Refining a minibinder against a BclA C-terminal domain protein

The target is a bacterial BclA C-terminal domain-containing protein.

Target sequence: MPPNNAATVAPGTDVSFPQDGPTSGTGIARTGPGTFNLAAIGTYQVLFQVSVTEAGQLILTLNGADLAYTVVGRATGTSQIVGMALVTTTSVNSILTVRNPAGNSTALTITPLAGGTRPVSAHLVITRLQ

Starting binder sequence: SPPFSFRAFRINTPENFDSDDESLRRMQEIMHRELQEAFESGGMSRERYIALLRRMLEVTPDHEAFRAIYKESIEILES

A model of the two together, with the target as the first chain:
């Protein structure tokens, strides 16, 4: 993956979050531009907020498998897709991603819309609760 | 107490939050501010995260699924 996101996120591929943000504690680690290791077996709150130009959906995956209950989307373009879920892992070192679901037809374009002085328009926030 | 850890990841794009849902826009603005403060202070504490979740409940009265997650998360963190 390039250091920046590709222009589009094709169905079956993962959203890249190339910049690190604030961190507290251990056990949540980047393993690639869009892949994140959850070291301990536990319950994690996962929030993502991603602005895209197309109508579409995003889903969380765990160890490559879609977590169907986490799917969210917007029926209109140029809008923010916001998803949040509690994810309980059953294996150490589980890999979490935010994916454009395989089988959908639309690639999603992460919007670079200018709007103010704040440098970040999209986040993935992972919090281990237990 | 259960363990606590927190990590955010970002896309480096200019900010433009165009939402027709007032609750989602307010939730987003609160999270953006909290992430900036956590970055500047070098971390996020369990107590500050609980306070953040309580603020999220105040601004999402019409989002039952989000509210359920916020409430369950607070219960776990305080247990």
């Amino acid at each position: 993956m390039p250091p920046n996101n590709a222009a589009t996120v094709a169905p079956g591929t993962d959203v890249s979050f190339p910049q690190d943000g604030p961190t507290s504690g251990t056990g949540i680690a980047r393993t690639g531009p869009g892949t994140f290791n959850l070291a301990a077996i536990g319950t994690y709150q996962v929030l993502f907020q991603v602005s895209v130009t197309e109508a579409g959906q995003l889903i969380l995956t765990l160890n490559g498998a879609d977590l169907a209950y986490t799917v969210v989307g917007r029926a209109t373009g140029t809008s923010q897709i916001v998803g949040m879920a509690l994810v309980t892992t059953t294996s150490v070192n589980s890999i979490l991603t935010v994916r454009n679901p395989a089988g959908n037809s639309t690639a999603l374009t992460i919007t670079p819309l200018a709007g103010g002085t704040r440098p970040v328009s999209a986040h993935l926030v992972i919090t281990r609760l237990q | 107490s259960p363990p606590f850890s927190f990590r955010a990841f970002r896309i480096n794009t200019p900010e433009n939050f165009d939402s027709d849902d007032e609750s989602l826009r307010r939730m987003q603005e609160i999270m953006h501010r909290e992430l900036q403060e956590a970055f500047e202070s070098g971390g996020m504490s369990r107590e500050r995260y609980i306070a953040l979740l309580r603020r999220m409940l105040e601004v999402t009265p019409d989002h039952e699924a989000f509210r359920a997650i916020y409430k369950e998360s607070i219960e776990i963190l305080e247990s």

All structures, and all judgments of whether a change strengthens, weakens or preserves binding, are computed rather than measured.

Step 1 makes P14M in the starting design, our first template (the best design so far). The binder's P14 lies in a loop against target P112. The change is predicted to be strongly unfavorable. No reliable binding geometry emerges, perhaps because the loop needs proline's rigidity.

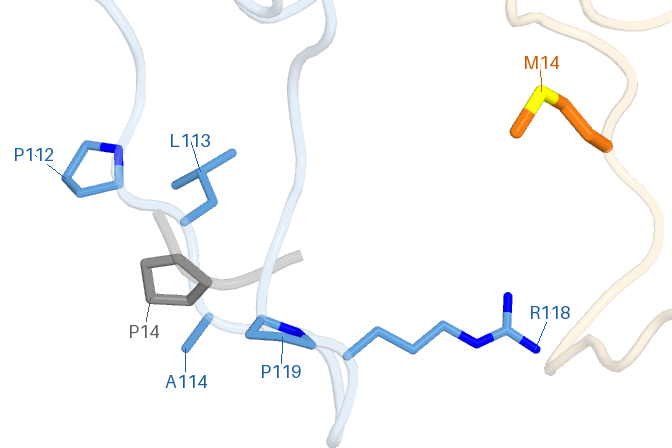
P14M laid onto the earlier pose near target P112, R118 and P119, with the old side chain gray, the new one orange and target residues blue. Each close-up shows one of several predicted models, with close polar atoms joined by dashes; the text goes by what most predictions agree on, which may be fewer bonds.

Step 2 combines L24Y and E72W. In helix 1, L24 grazes target R74; in helix 3, E72 rests on target L86. With the template as the baseline, the pair sharply lowers predicted affinity. Y24 reaches target V82 and W72 stays on target L86, so the contacts do not explain the loss.

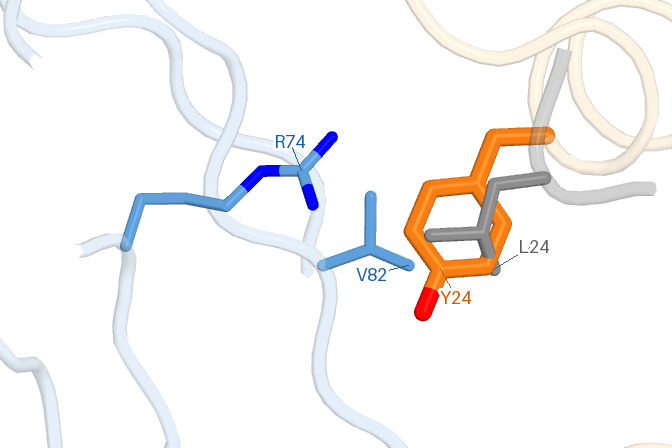
L24Y beside target R74 and V82.

Step 3 makes M31Q in helix 1, where methionine lies against target L47. Modelled engagement of the target is greatly reduced. The variant finds no convincing placement, suggesting that a polar amide suits this hydrophobic contact poorly.

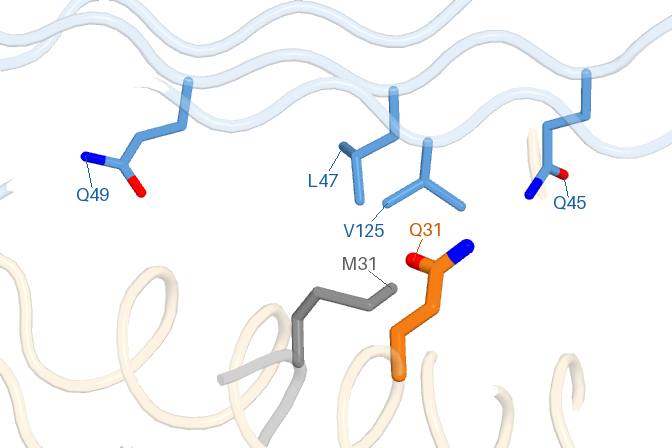
M31Q with target Q45, L47, Q49 and V125.

Step 4 pairs F9R with I76M. On the binder's strand, F9 nestles among target F17, I28, R30, F36, L124 and I126; in helix 3, I76 meets target L129 and Q130. Set against the template, the variant's predicted binding is far inferior. No dependable complex is obtained. Putting a charge in a largely hydrophobic pocket is a plausible cause, though neither change is tested alone.

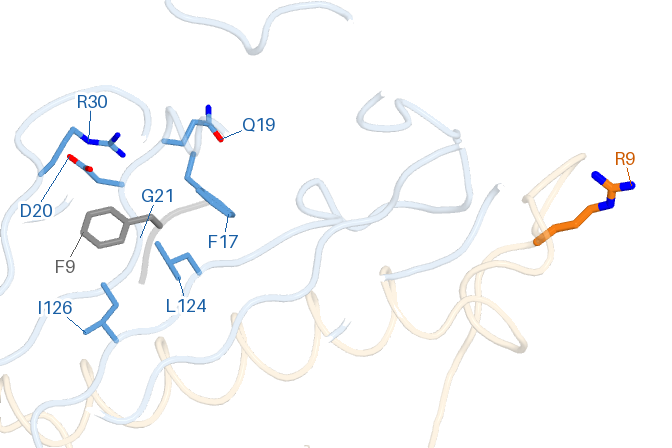
F9R laid onto the earlier pose among target F17, R30, L124 and I126.

Step 5 makes T13S and F66Y. Loop residue T13 has no persistent target contact, while F66 in helix 3 covers target V82 and M84. The computed consequence for complex formation is a loss. S13 brushes target S121, and Y66 keeps target M84 but trades packing against target V82 for a hydrogen bond to its backbone. That bond may not repay the cost of burying a hydroxyl, although T13S could also contribute.

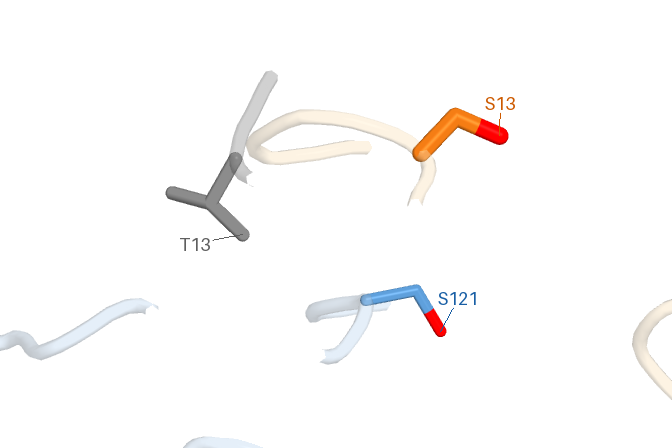
T13S near target S121, with the old binder laid onto the new pose.

Step 6 combines E15N and S73A. Loop residue E15 skims target R118, V120 and S121, and S73 in helix 3 hydrogen-bonds to target Q45. The pair has essentially no predicted effect, and the template stays. N15 makes no lasting contact, while A73 meets target L129. Neither original side chain appears essential, though their effects could cancel.

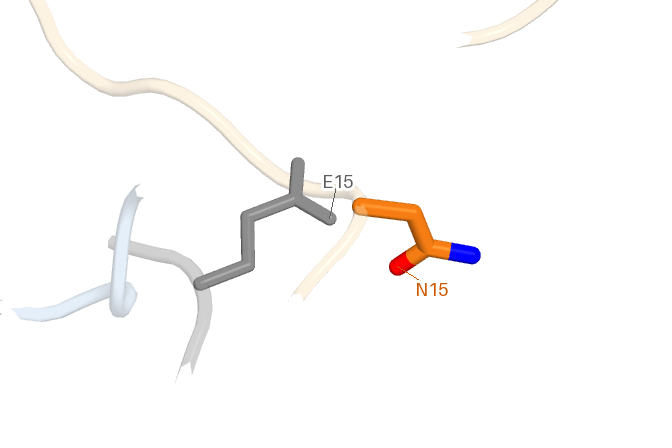
E15N, with the old binder laid onto the new pose and no target residue close enough to draw.

Step 7 makes Y70L in helix 3, where tyrosine lies on target M84. Relative to the template, the change raises predicted affinity and is carried forward. L70 keeps that contact, while binder F6 gains contacts with target T23 and S24 and leaves target V125. A wholly nonpolar side chain may be a better partner for the methionine.

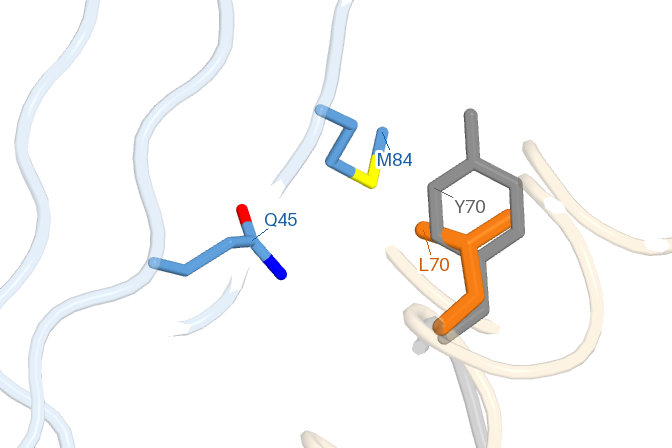
Y70L beside target Q45 and M84.

Step 8 pairs S5G with R7D. Loop residue S5 touches target G25 and hydrogen-bonds to the backbone of target T26. On the strand, R7 lies along target T23 and I28, bonding to the latter's backbone. Predicted engagement falls far below the template's. Both positions keep their backbone pairing, but G5 loses serine's other contacts, and D7 bonds to target T23 instead of I28. Added flexibility, or a negative charge near target D20, may be responsible.

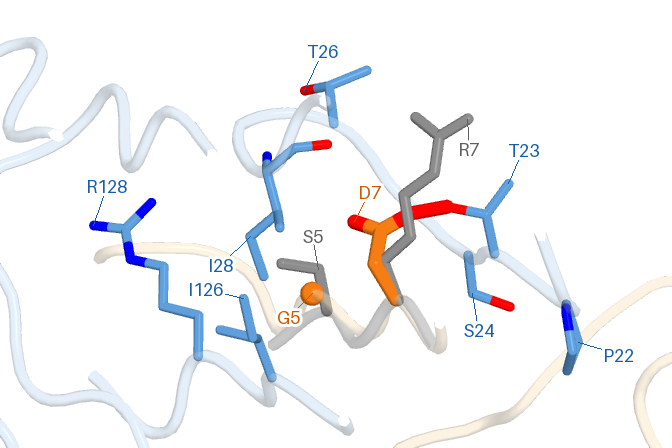
R7D and S5G with target T23, T26, I28, I126 and R128.

Step 9 makes I11Y on the strand, where isoleucine contacts target S16, I110 and A122. Compared with the template, the variant is inferior in modelled binding. Y11 retains the backbone bond to target A122, but its ring lies against target P18 and I110. The site probably fits a compact aliphatic group better.

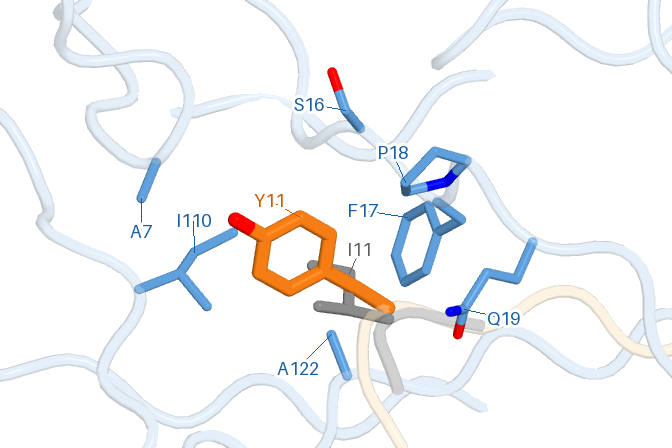
I11Y among target S16, P18, I110 and A122.

Step 10 makes two loop changes, D18E and G43N. D18 lightly touches target Q80, A114, G115 and G116, and G43 just reaches target S24. The expected consequence is a large loss in complex formation. The binder cannot be placed with confidence. Its turn may need glycine's backbone freedom, but these faint contacts do not identify a cause.

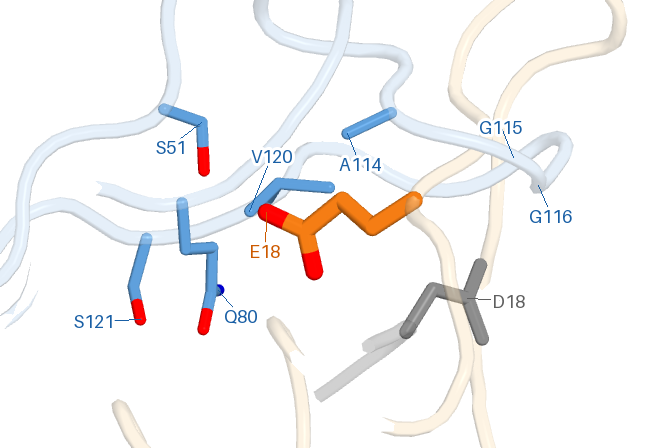
D18E laid onto the earlier pose near target Q80, A114, G115 and G116.

Step 11 makes L35V in helix 1, where leucine presses on target V125. The prediction is unfavorable. V35 contacts target P22 instead. Valine's shorter reach and weaker preference for helices are both plausible reasons.

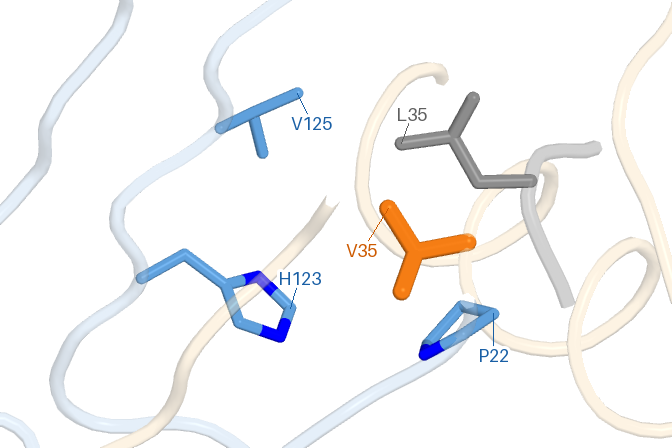
L35V with target P22, H123 and V125.

Step 12 makes R10I on the strand. R10 pairs through its backbone with target Q19 and touches target G21 and H123. Predicted affinity stays near baseline, and the template is retained. I10 keeps the backbone bond and lies against target Q19 and G21, suggesting that pairing matters more here than charge.

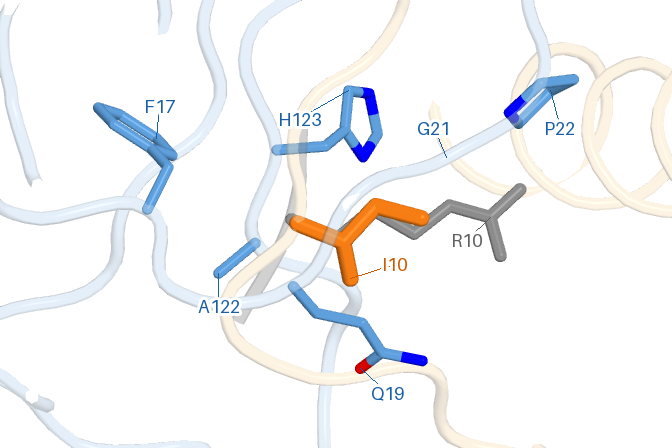
R10I near target Q19, G21 and H123.

Step 13 makes L70F, replacing the helix 3 leucine that sits on target M84. Computed engagement is comparable to the template's, so leucine stays. F70 touches the same methionine. Since phenylalanine does about as well as leucine, tyrosine's drawback is probably its hydroxyl rather than its ring.

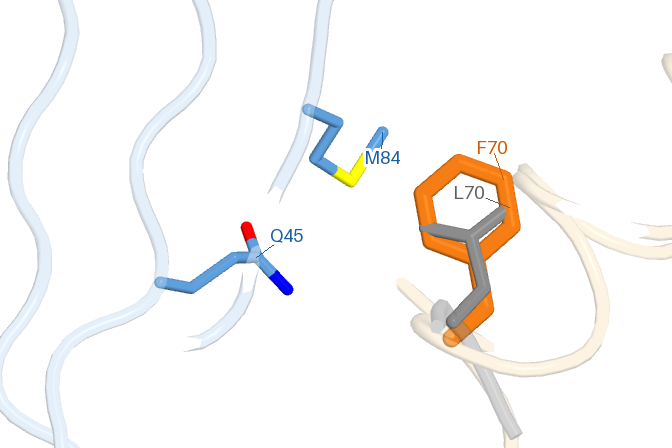
L70F beside target Q45 and M84.

Step 14 combines D18E with M27I. Loop residue D18 grazes target Q80 and A114 through G116, while M27 in helix 1 rests against target M84. Set against the template, the variant has inferior predicted binding. E18 makes a backbone hydrogen bond to target Q80, but I27 holds no consistent contact. Lost packing may explain this, although D18E, also present in step 10, could share the blame.

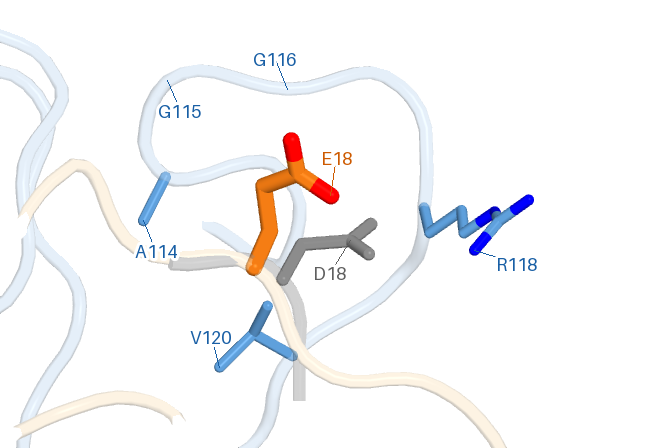
D18E near target A114, G115, G116 and R118.

Step 15 makes F4L and S5P in the loop before the strand. F4 contacts target T127; S5 touches target G25, bonds to target T26 and pairs with the backbone of target R128. The modelled consequence for complex formation is a gain, and both changes enter the template. L4 keeps target T127 and adds a backbone hydrogen bond to target S24, while P5 both pairs with and leans against target R128. Proline may preorganize this segment, but the credit belongs to the pair.

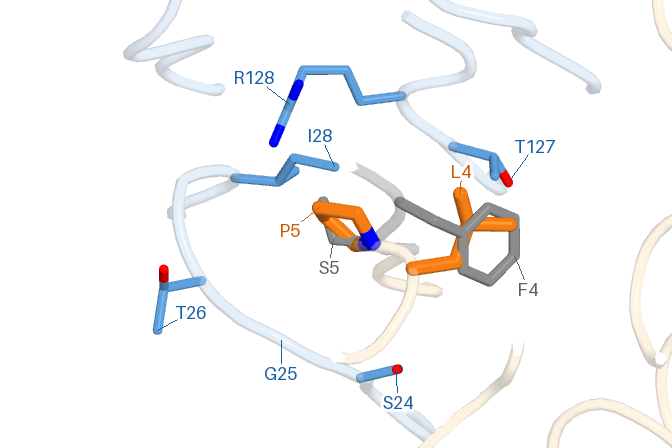
S5P and F4L with target S24, G25, T127 and R128.

Step 16 makes A8P in mid-strand, where alanine forms backbone hydrogen bonds with target G21 and P22. The change is computed to be highly unfavorable. P8 touches target P22 and T23, but both bonds disappear. Proline has no amide hydrogen to donate and restricts the backbone, which likely disrupts the pairing.

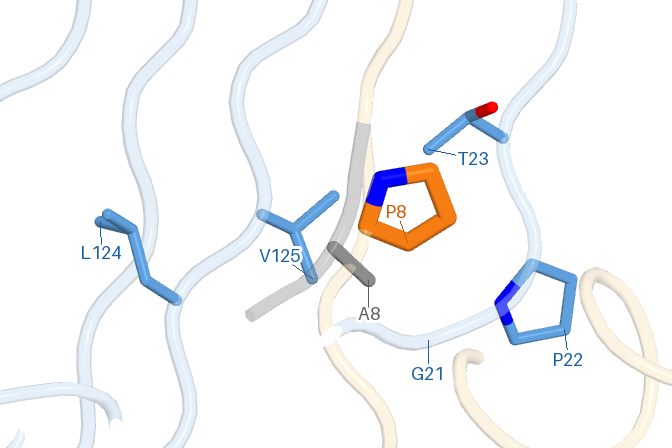
A8P beside target G21, P22 and T23.

The best design carries F4L, S5P and Y70L. It is predicted to bind far better than the starting design, with a confidently modelled interface.

Final binder sequence: SPPLPFRAFRINTPENFDSDDESLRRMQEIMHRELQEAFESGGMSRERYIALLRRMLEVTPDHEAFRAILKESIEILES

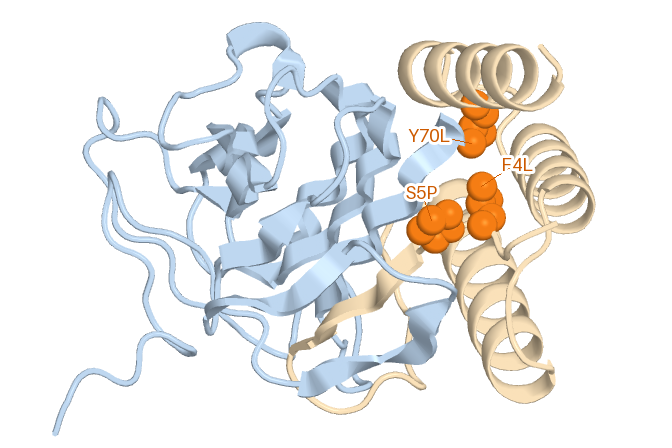
The final complex, with the target pale blue, the binder pale orange and the side chains changed by F4L, S5P and Y70L as orange spheres.

For this target, the predictions favor a binder strand, residues 6 to 11, whose backbone pairs with target segments Q19 to S24 and A122 to I126. They favor keeping phenylalanine at binder position 9, a compact hydrophobe at 11 and a free backbone amide at 8, while position 10 accepts arginine or isoleucine. Proline suits the flanking loops, at 14 and, together with L4, at 5.

On the binder's helices, the predictions favor nonpolar side chains with enough reach: M31 against target L47, L35 against target V125, and leucine or phenylalanine at 70 against target M84. They argue against a polar amide at 31, valine at 35, tyrosine at 11 or 70, and proline at 8. Less certainly, because the evidence comes from paired changes, they favor retaining binder R7, M27, G43 and F66 and keeping charge out of the pocket around binder F9.